# Antibody Fv replacements against a Nocardia MORN repeat variant

The target is a MORN repeat variant from Nocardia.

Target sequence: MKRIDLTVDAVSYADDQRLEHDGEPFTGEVVEQVGGQLVSQQFYVDGIAHGPEREWWADGGRKAEGEMRHGMPVGVHRFWHRNGQLAEEREFDDAGRMIRRRKWDENGDPVEIAAGRRARRGI

Starting Fv, numbered sequentially along each chain: VH: QVQLVQSGGGVVQPGRSLKLSCLASGYISSLFGLNWVKQRPGRGLEWIGRIYLFNNQPHYNQDFKDRFTISRDKSKNTLYLQMNSLRPEDTAVYYCAREDLDYFADWGQGTLVTVSS VL: DIQMTQSPSTLSASVGDRVTITCKASENIDFLLSWYQQKPGKAPKLLIYGASTLQTGVPSRFSGSGSGTDFTLTISSLQPDDFATYYCGQSGVNPFTFGQGTKVEVK

All structures here are predictions, and every binding outcome is inferred from them rather than measured.

## 1. Heavy-chain S29N/Q57E, light-chain N94K

Heavy-chain S29, in CDR-H1, grazes target E55, while Q57 and light-chain N94 have no steady partners. Predicted affinity increases greatly, and this mutant becomes the running best. N29 hydrogen-bonds to target E55, E57 stays free, and K94 sits near the like-charged target R101. The longer reach of asparagine probably helps, although no replacement is tested alone.

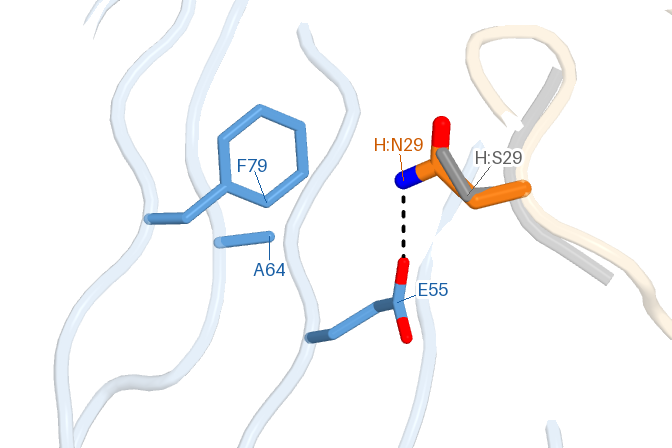
Heavy-chain S29N, with the old side chain gray, the new one orange, and target E55, A64 and F79 blue. Here and below, any dashes link polar atoms that lie close in one sampled model; the discussion ignores those that don't recur across predictions.

## 2. Heavy-chain Y27K/F54M

Y27, in CDR-H1, lies against target S40, Q42 and E55, and F54, in CDR-H2, rests on target P73. The pair is predicted to be strongly deleterious and is dropped. The mutant cannot be placed reliably on the target, so its contacts are unknown. Removing both rings may cost too much packing.

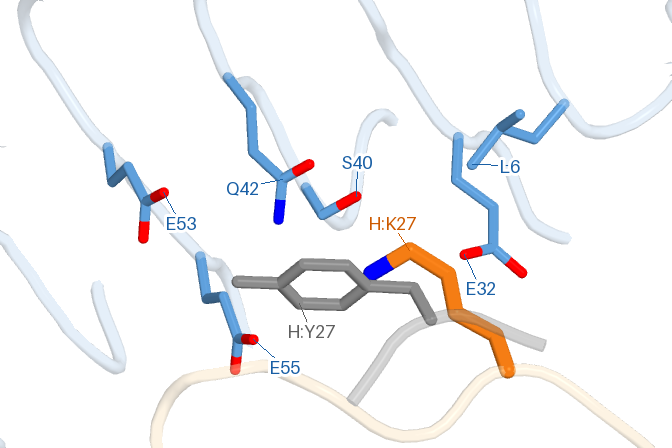
Heavy-chain Y27K with target S40, Q42 and E55.

## 3. Heavy-chain F54W, light-chain N28Y/L32I

Heavy-chain F54 meets target P73. In CDR-L1, N28 brushes target I113 and A114, and L32 contacts target V111. Predicted binding is essentially unchanged, so the running best stays. W54 adds target F92 and a hydrogen bond to the G96 backbone, I32 switches to target I113, and Y28 remains peripheral. Heavy-chain D102 also approaches target E88, and their repulsion may offset any gain.

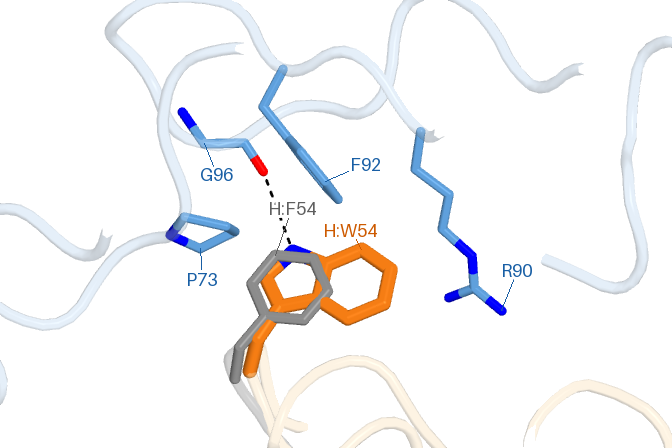
Heavy-chain F54W with target P73, F92 and G96.

## 4. Heavy-chain Y27T/F54Y, light-chain E27S

Heavy-chain Y27 covers target S40, Q42 and E55, F54 touches target P73, and light-chain E27 has no steady contact. The modelled interface improves, and these replacements are carried forward. T27 hydrogen-bonds to target E32, while Y54 spans target M72 and P73 and bonds to the G96 backbone. Light-chain N28 gains a bond to the target E112 backbone. The new hydroxyls plausibly help by finding acceptors while position 54 keeps its ring.

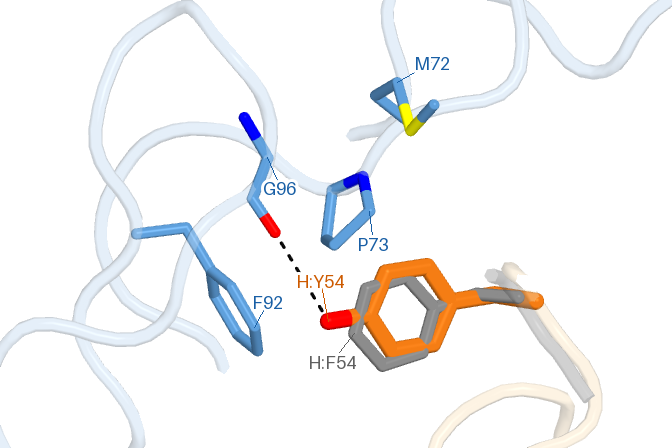
Heavy-chain F54Y with target M72, P73 and G96.

## 5. Heavy-chain T27S, light-chain I29F

T27 hydrogen-bonds to target E32, and I29, in CDR-L1, skims target I113. This mutant is expected to be a much weaker binder and is discarded. S27 keeps the bond and F29 reaches target A114, but light-chain N28 and D30 lose contacts with target E112 and V111, respectively. The bulky phenylalanine may distort CDR-L1.

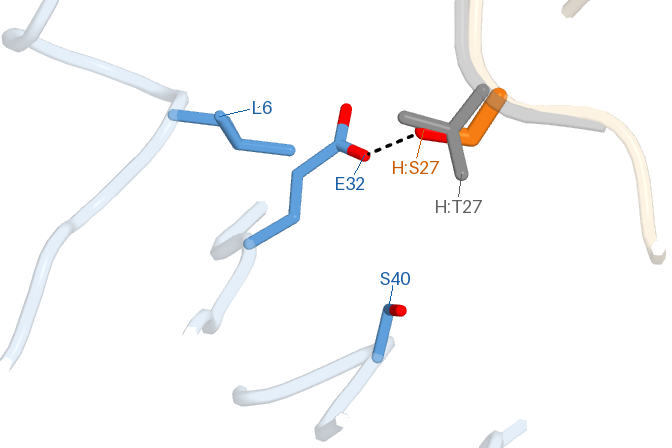
Heavy-chain T27S with target L6, E32 and S40.

## 6. Heavy-chain S30D, light-chain G92A

S30, in CDR-H1, lightly touches target E53 and M68, and G92, in CDR-L3, just reaches target I113. Predicted binding is reduced, and neither replacement is kept. A92 settles against target I113, while D30 has no steady contact. A carboxylate near target E53 is a likely liability.

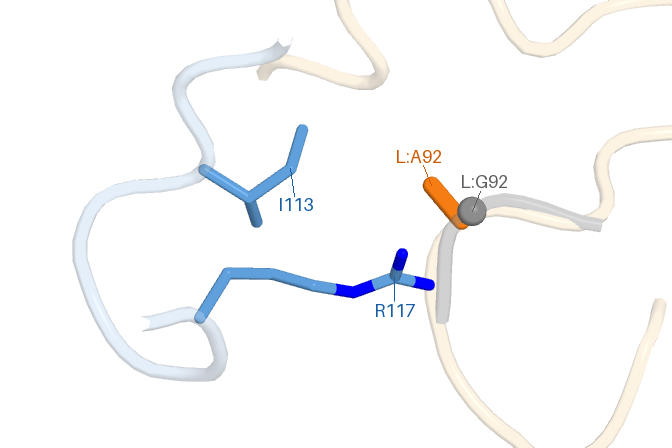
Light-chain G92A with target I113 and R117.

## 7. Heavy-chain N56S, light-chain G92R

N56, in CDR-H2, makes marginal contact with target Q17, as G92 does with target I113. The combination is predicted to be neutral, leaving the running best in place. R92 lies along target I113 and bonds to the E112 backbone, which light-chain N28 and D30 release. S56 has no partner, so gains and losses may cancel.

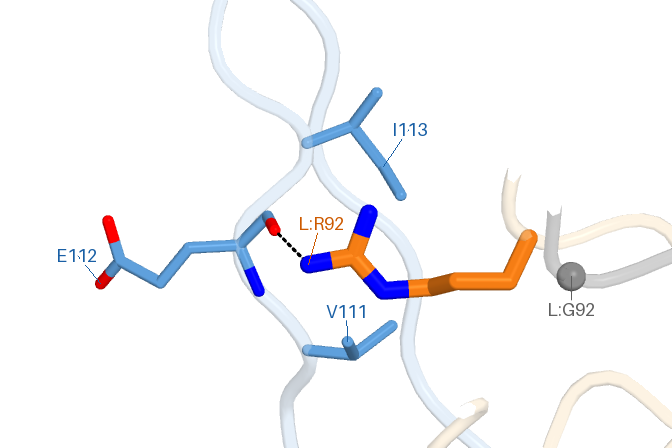
Light-chain G92R with target V111, E112 and I113.

## 8. Light-chain L32V/Y49F/T56V

L32 sits against target K103 and V111, framework Y49 has no steady contact, and T56, in CDR-L2, grazes target R82. Predicted affinity decreases sharply, and the mutant is set aside. V32 only skims the target, while contacts at 49 and 56 are as before. Heavy-chain D100 gains a salt bridge to target K63, but heavy-chain D102 nears target E88. Valine may be too short to preserve the packing.

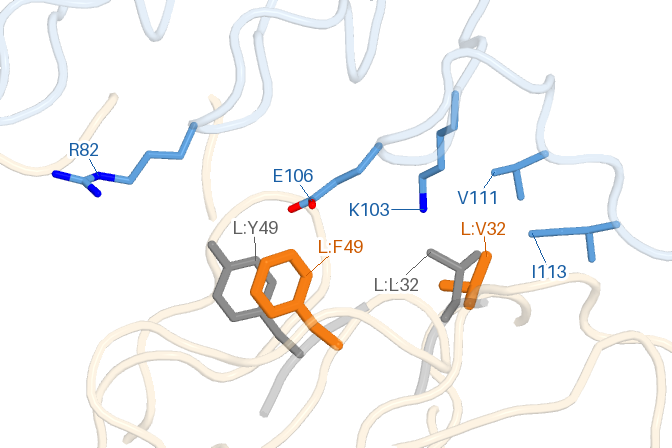
Light-chain L32V/Y49F with target R82, K103 and V111.

## 9. Light-chain Y49K/G92R

Y49 lacks a steady partner, and G92 brushes target I113. Predicted binding is improved, giving a new running best. R92 stretches across target V111 and I113 and again takes over the E112 backbone bond. Target K103 gains a hydrogen bond with the heavy-chain L101 backbone and packing from light-chain F31. K49 makes no steady contact, so the difference from mutant 7 may reflect an indirect effect or the retention of heavy-chain N56.

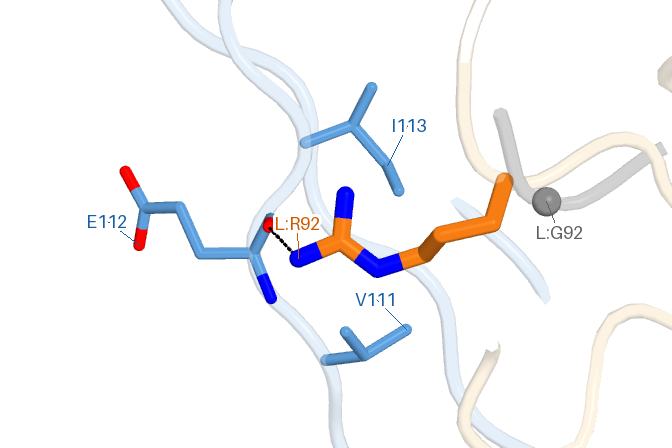
Light-chain G92R beside target V111, E112 and I113.

## 10. Heavy-chain Y52R, light-chain T53I

Y52, in CDR-H2, skims target R90, and T53, in CDR-L2, hydrogen-bonds to target E106. Predicted affinity holds about level, and the running best stands. R52 lies near the positive target R90 and R101, I53 keeps only packing with target E106, and light-chain R92 loses its backbone bond. These seemingly unfavorable contacts do not explain the tolerance.

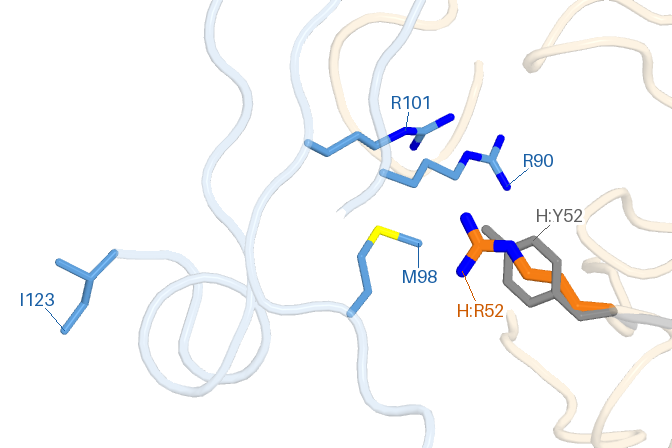
Heavy-chain Y52R with target R90 and R101.

## 11. Heavy-chain S30Q/N56V, light-chain F31I

S30 grazes target E53 and M68, and N56 now hydrogen-bonds to target Q17. F31, in CDR-L1, nestles among target K103, W104, D105 and V111. The modelled interface deteriorates, so nothing is retained. The pose shifts: I31 holds only target V111, V56 loses its partner, and Q30 just brushes target M68. Isoleucine probably cannot cover the ring's broad footprint.

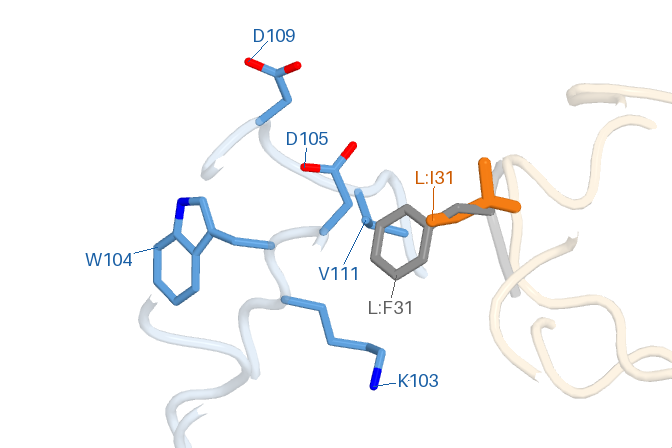
Light-chain F31I with target K103, W104, D105 and V111.

## 12. Heavy-chain D102Y, light-chain D30Y

D102, in CDR-H3, forms salt bridges with target R101 and K103, and D30 leans on target V111. Predicted binding is greatly reduced, and the pair is rejected. No dependable pose emerges. Tyrosine cannot supply the negative charge that suits this basic patch, which is a plausible cause.

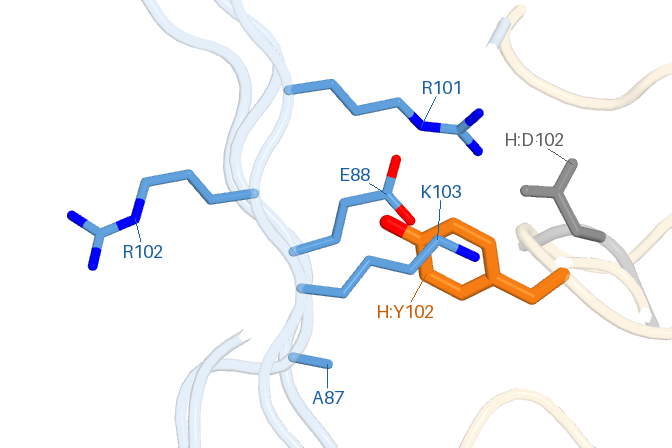
Heavy-chain D102Y, laid onto the earlier design's pose, with target E88, R101 and K103.

## 13. Heavy-chain F32M/R50L/D102N

F32, in CDR-H1, contacts target F79. R50, in CDR-H2, sits near target R101, and D102 pairs with target R101 and K103. A far weaker binder is expected, and the running best is unchanged. The binding geometry is uncertain. Losing the charge at 102 and the ring at 32 may outweigh any relief of repulsion at 50.

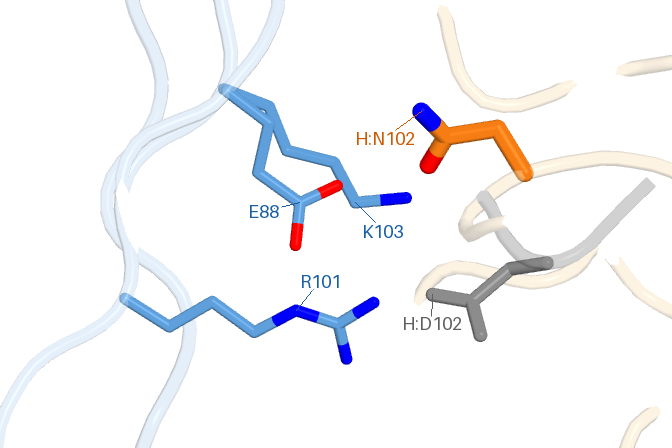
Heavy-chain D102N, overlaid on the earlier design's pose, with target E88, R101 and K103.

## 14. Heavy-chain T27Y/Y52I, light-chain K94D

T27 bonds to target E32, Y52 brushes target R90, and K94, in CDR-L3, rests on target I123. These replacements are predicted to be neutral and are not adopted. Y27 regains target S40, Q42 and E55, I52 has no steady contact, and D94 meets target R118. Positions 27 and 94 appear able to trade one set of partners for another.

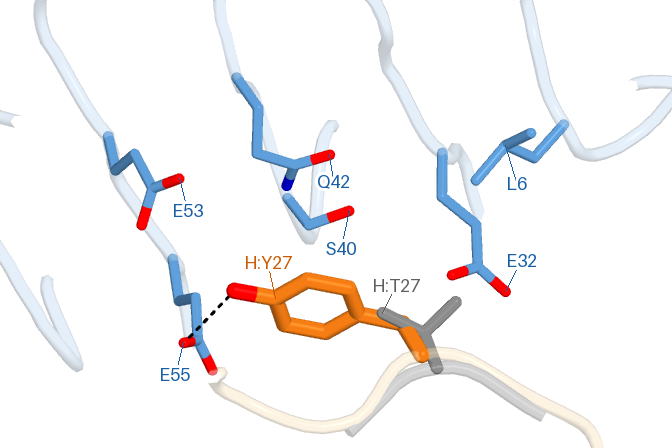
Heavy-chain T27Y with target E32, S40, Q42 and E55.

## 15. Heavy-chain L31F, light-chain D30L/F31L

Heavy-chain L31, in CDR-H1, fits among target P73, H77, F79 and F92, and its backbone bonds to target R90. Light-chain D30 touches target V111, and F31 covers target K103, W104, D105 and V111. Predicted affinity decreases steeply, and the mutant is dropped. Its placement is too uncertain to assign contacts. Phenylalanine may crowd the leucine's pocket while the light chain loses aromatic packing.

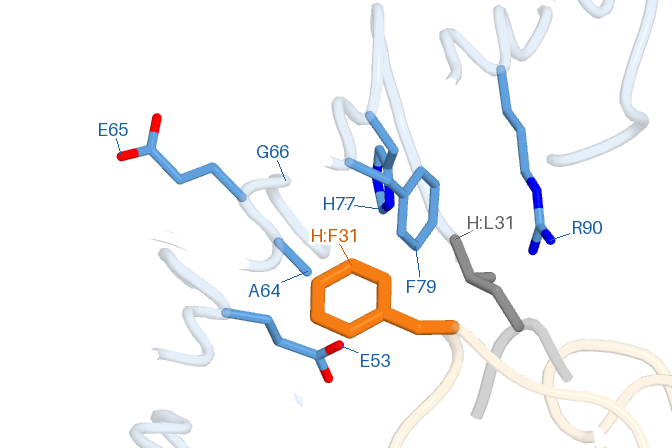
Heavy-chain L31F with target H77, F79 and R90.

## 16. Heavy-chain L31M/Y52S/D102Y

L31 fills the pocket around target F79, Y52 grazes target R90, and D102 bridges target R101 and K103. The set is predicted to be highly deleterious and is not kept. Again the pose is unreliable. Every mutant lacking D102 fares this way, suggesting that its charge matters, though each carries other replacements.

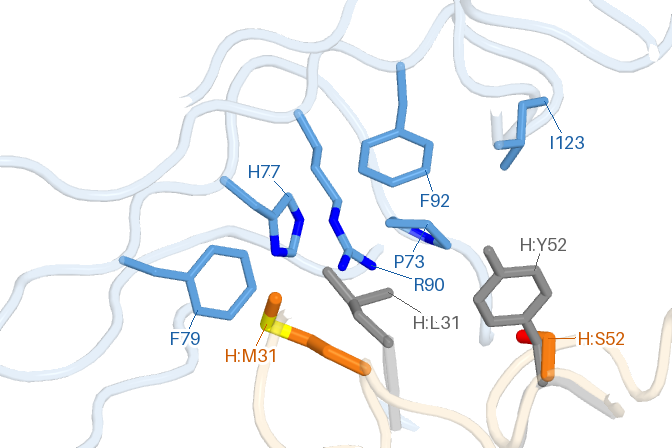
Heavy-chain L31M/Y52S, placed on the earlier design's pose, with target P73, H77, F79, R90 and F92.

## 17. Heavy-chain S30N/F32R, light-chain K94T

S30 skims target E53 and M68, F32 lies against target F79, and K94 contacts target I123. The modelled interface deteriorates markedly, so the running best remains. In a shifted pose, N30 bonds to target E53, and T94 has no steady partner. R32 forms a salt bridge with target E55 but approaches the positive target K63. The new polar contacts apparently cannot replace aromatic packing.

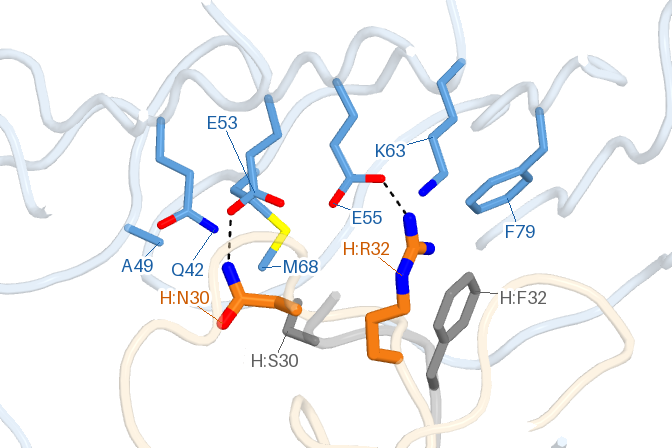
Heavy-chain S30N/F32R with target E53, E55, K63, M68 and F79.

## The overall best design

Mutant 9 is the overall best and is expected to be a much stronger binder than the start. It carries heavy-chain Y27T/S29N/F54Y/Q57E and light-chain E27S/Y49K/G92R/N94K, and its interface is predicted with confidence.

Final Fv: VH: QVQLVQSGGGVVQPGRSLKLSCLASGTINSLFGLNWVKQRPGRGLEWIGRIYLYNNEPHYNQDFKDRFTISRDKSKNTLYLQMNSLRPEDTAVYYCAREDLDYFADWGQGTLVTVSS VL: DIQMTQSPSTLSASVGDRVTITCKASSNIDFLLSWYQQKPGKAPKLLIKGASTLQTGVPSRFSGSGSGTDFTLTISSLQPDDFATYYCGQSRVKPFTFGQGTKVEVK

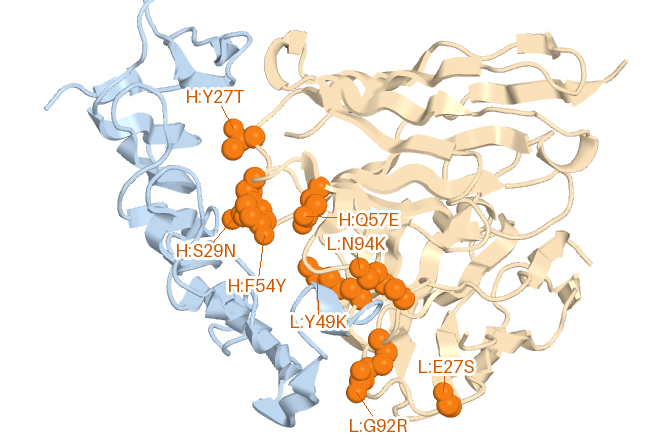
The final complex, with the target pale blue, the binder pale orange, and side chains that differ from the start as orange spheres.

## What this target wants from a binder

The predictions favor hydrophobic packing beside a charged anchor, although all the evidence comes from combined replacements. On the heavy chain, that means leucine at 31 and phenylalanine at 32 around target F79, an aromatic ring at 54 on target P73, and aspartate at 102 facing target R101 and K103.

On the light chain, they favor phenylalanine at 31 and a leucine-sized side chain at 32, near target K103 and V111. Arginine at 92 suits target V111 to I113, though its predicted gain appears only alongside light-chain K49.

Uncharged hydrogen-bonding side chains suit the polar edge, where heavy-chain T27, N29 and N56 meet target E32, E55 and Q17, respectively. Tyrosine also fits at heavy-chain 27, and heavy-chain 52 and light-chain 53 and 94 tolerate some variation.

The predictions disfavor mutants that remove the heavy-chain D102 charge, replace heavy-chain L31 or F32, enlarge heavy-chain S30 or light-chain I29, or shrink light-chain F31 or L32. An added hydrogen bond or salt bridge is not expected to rescue a design that gives up this core packing.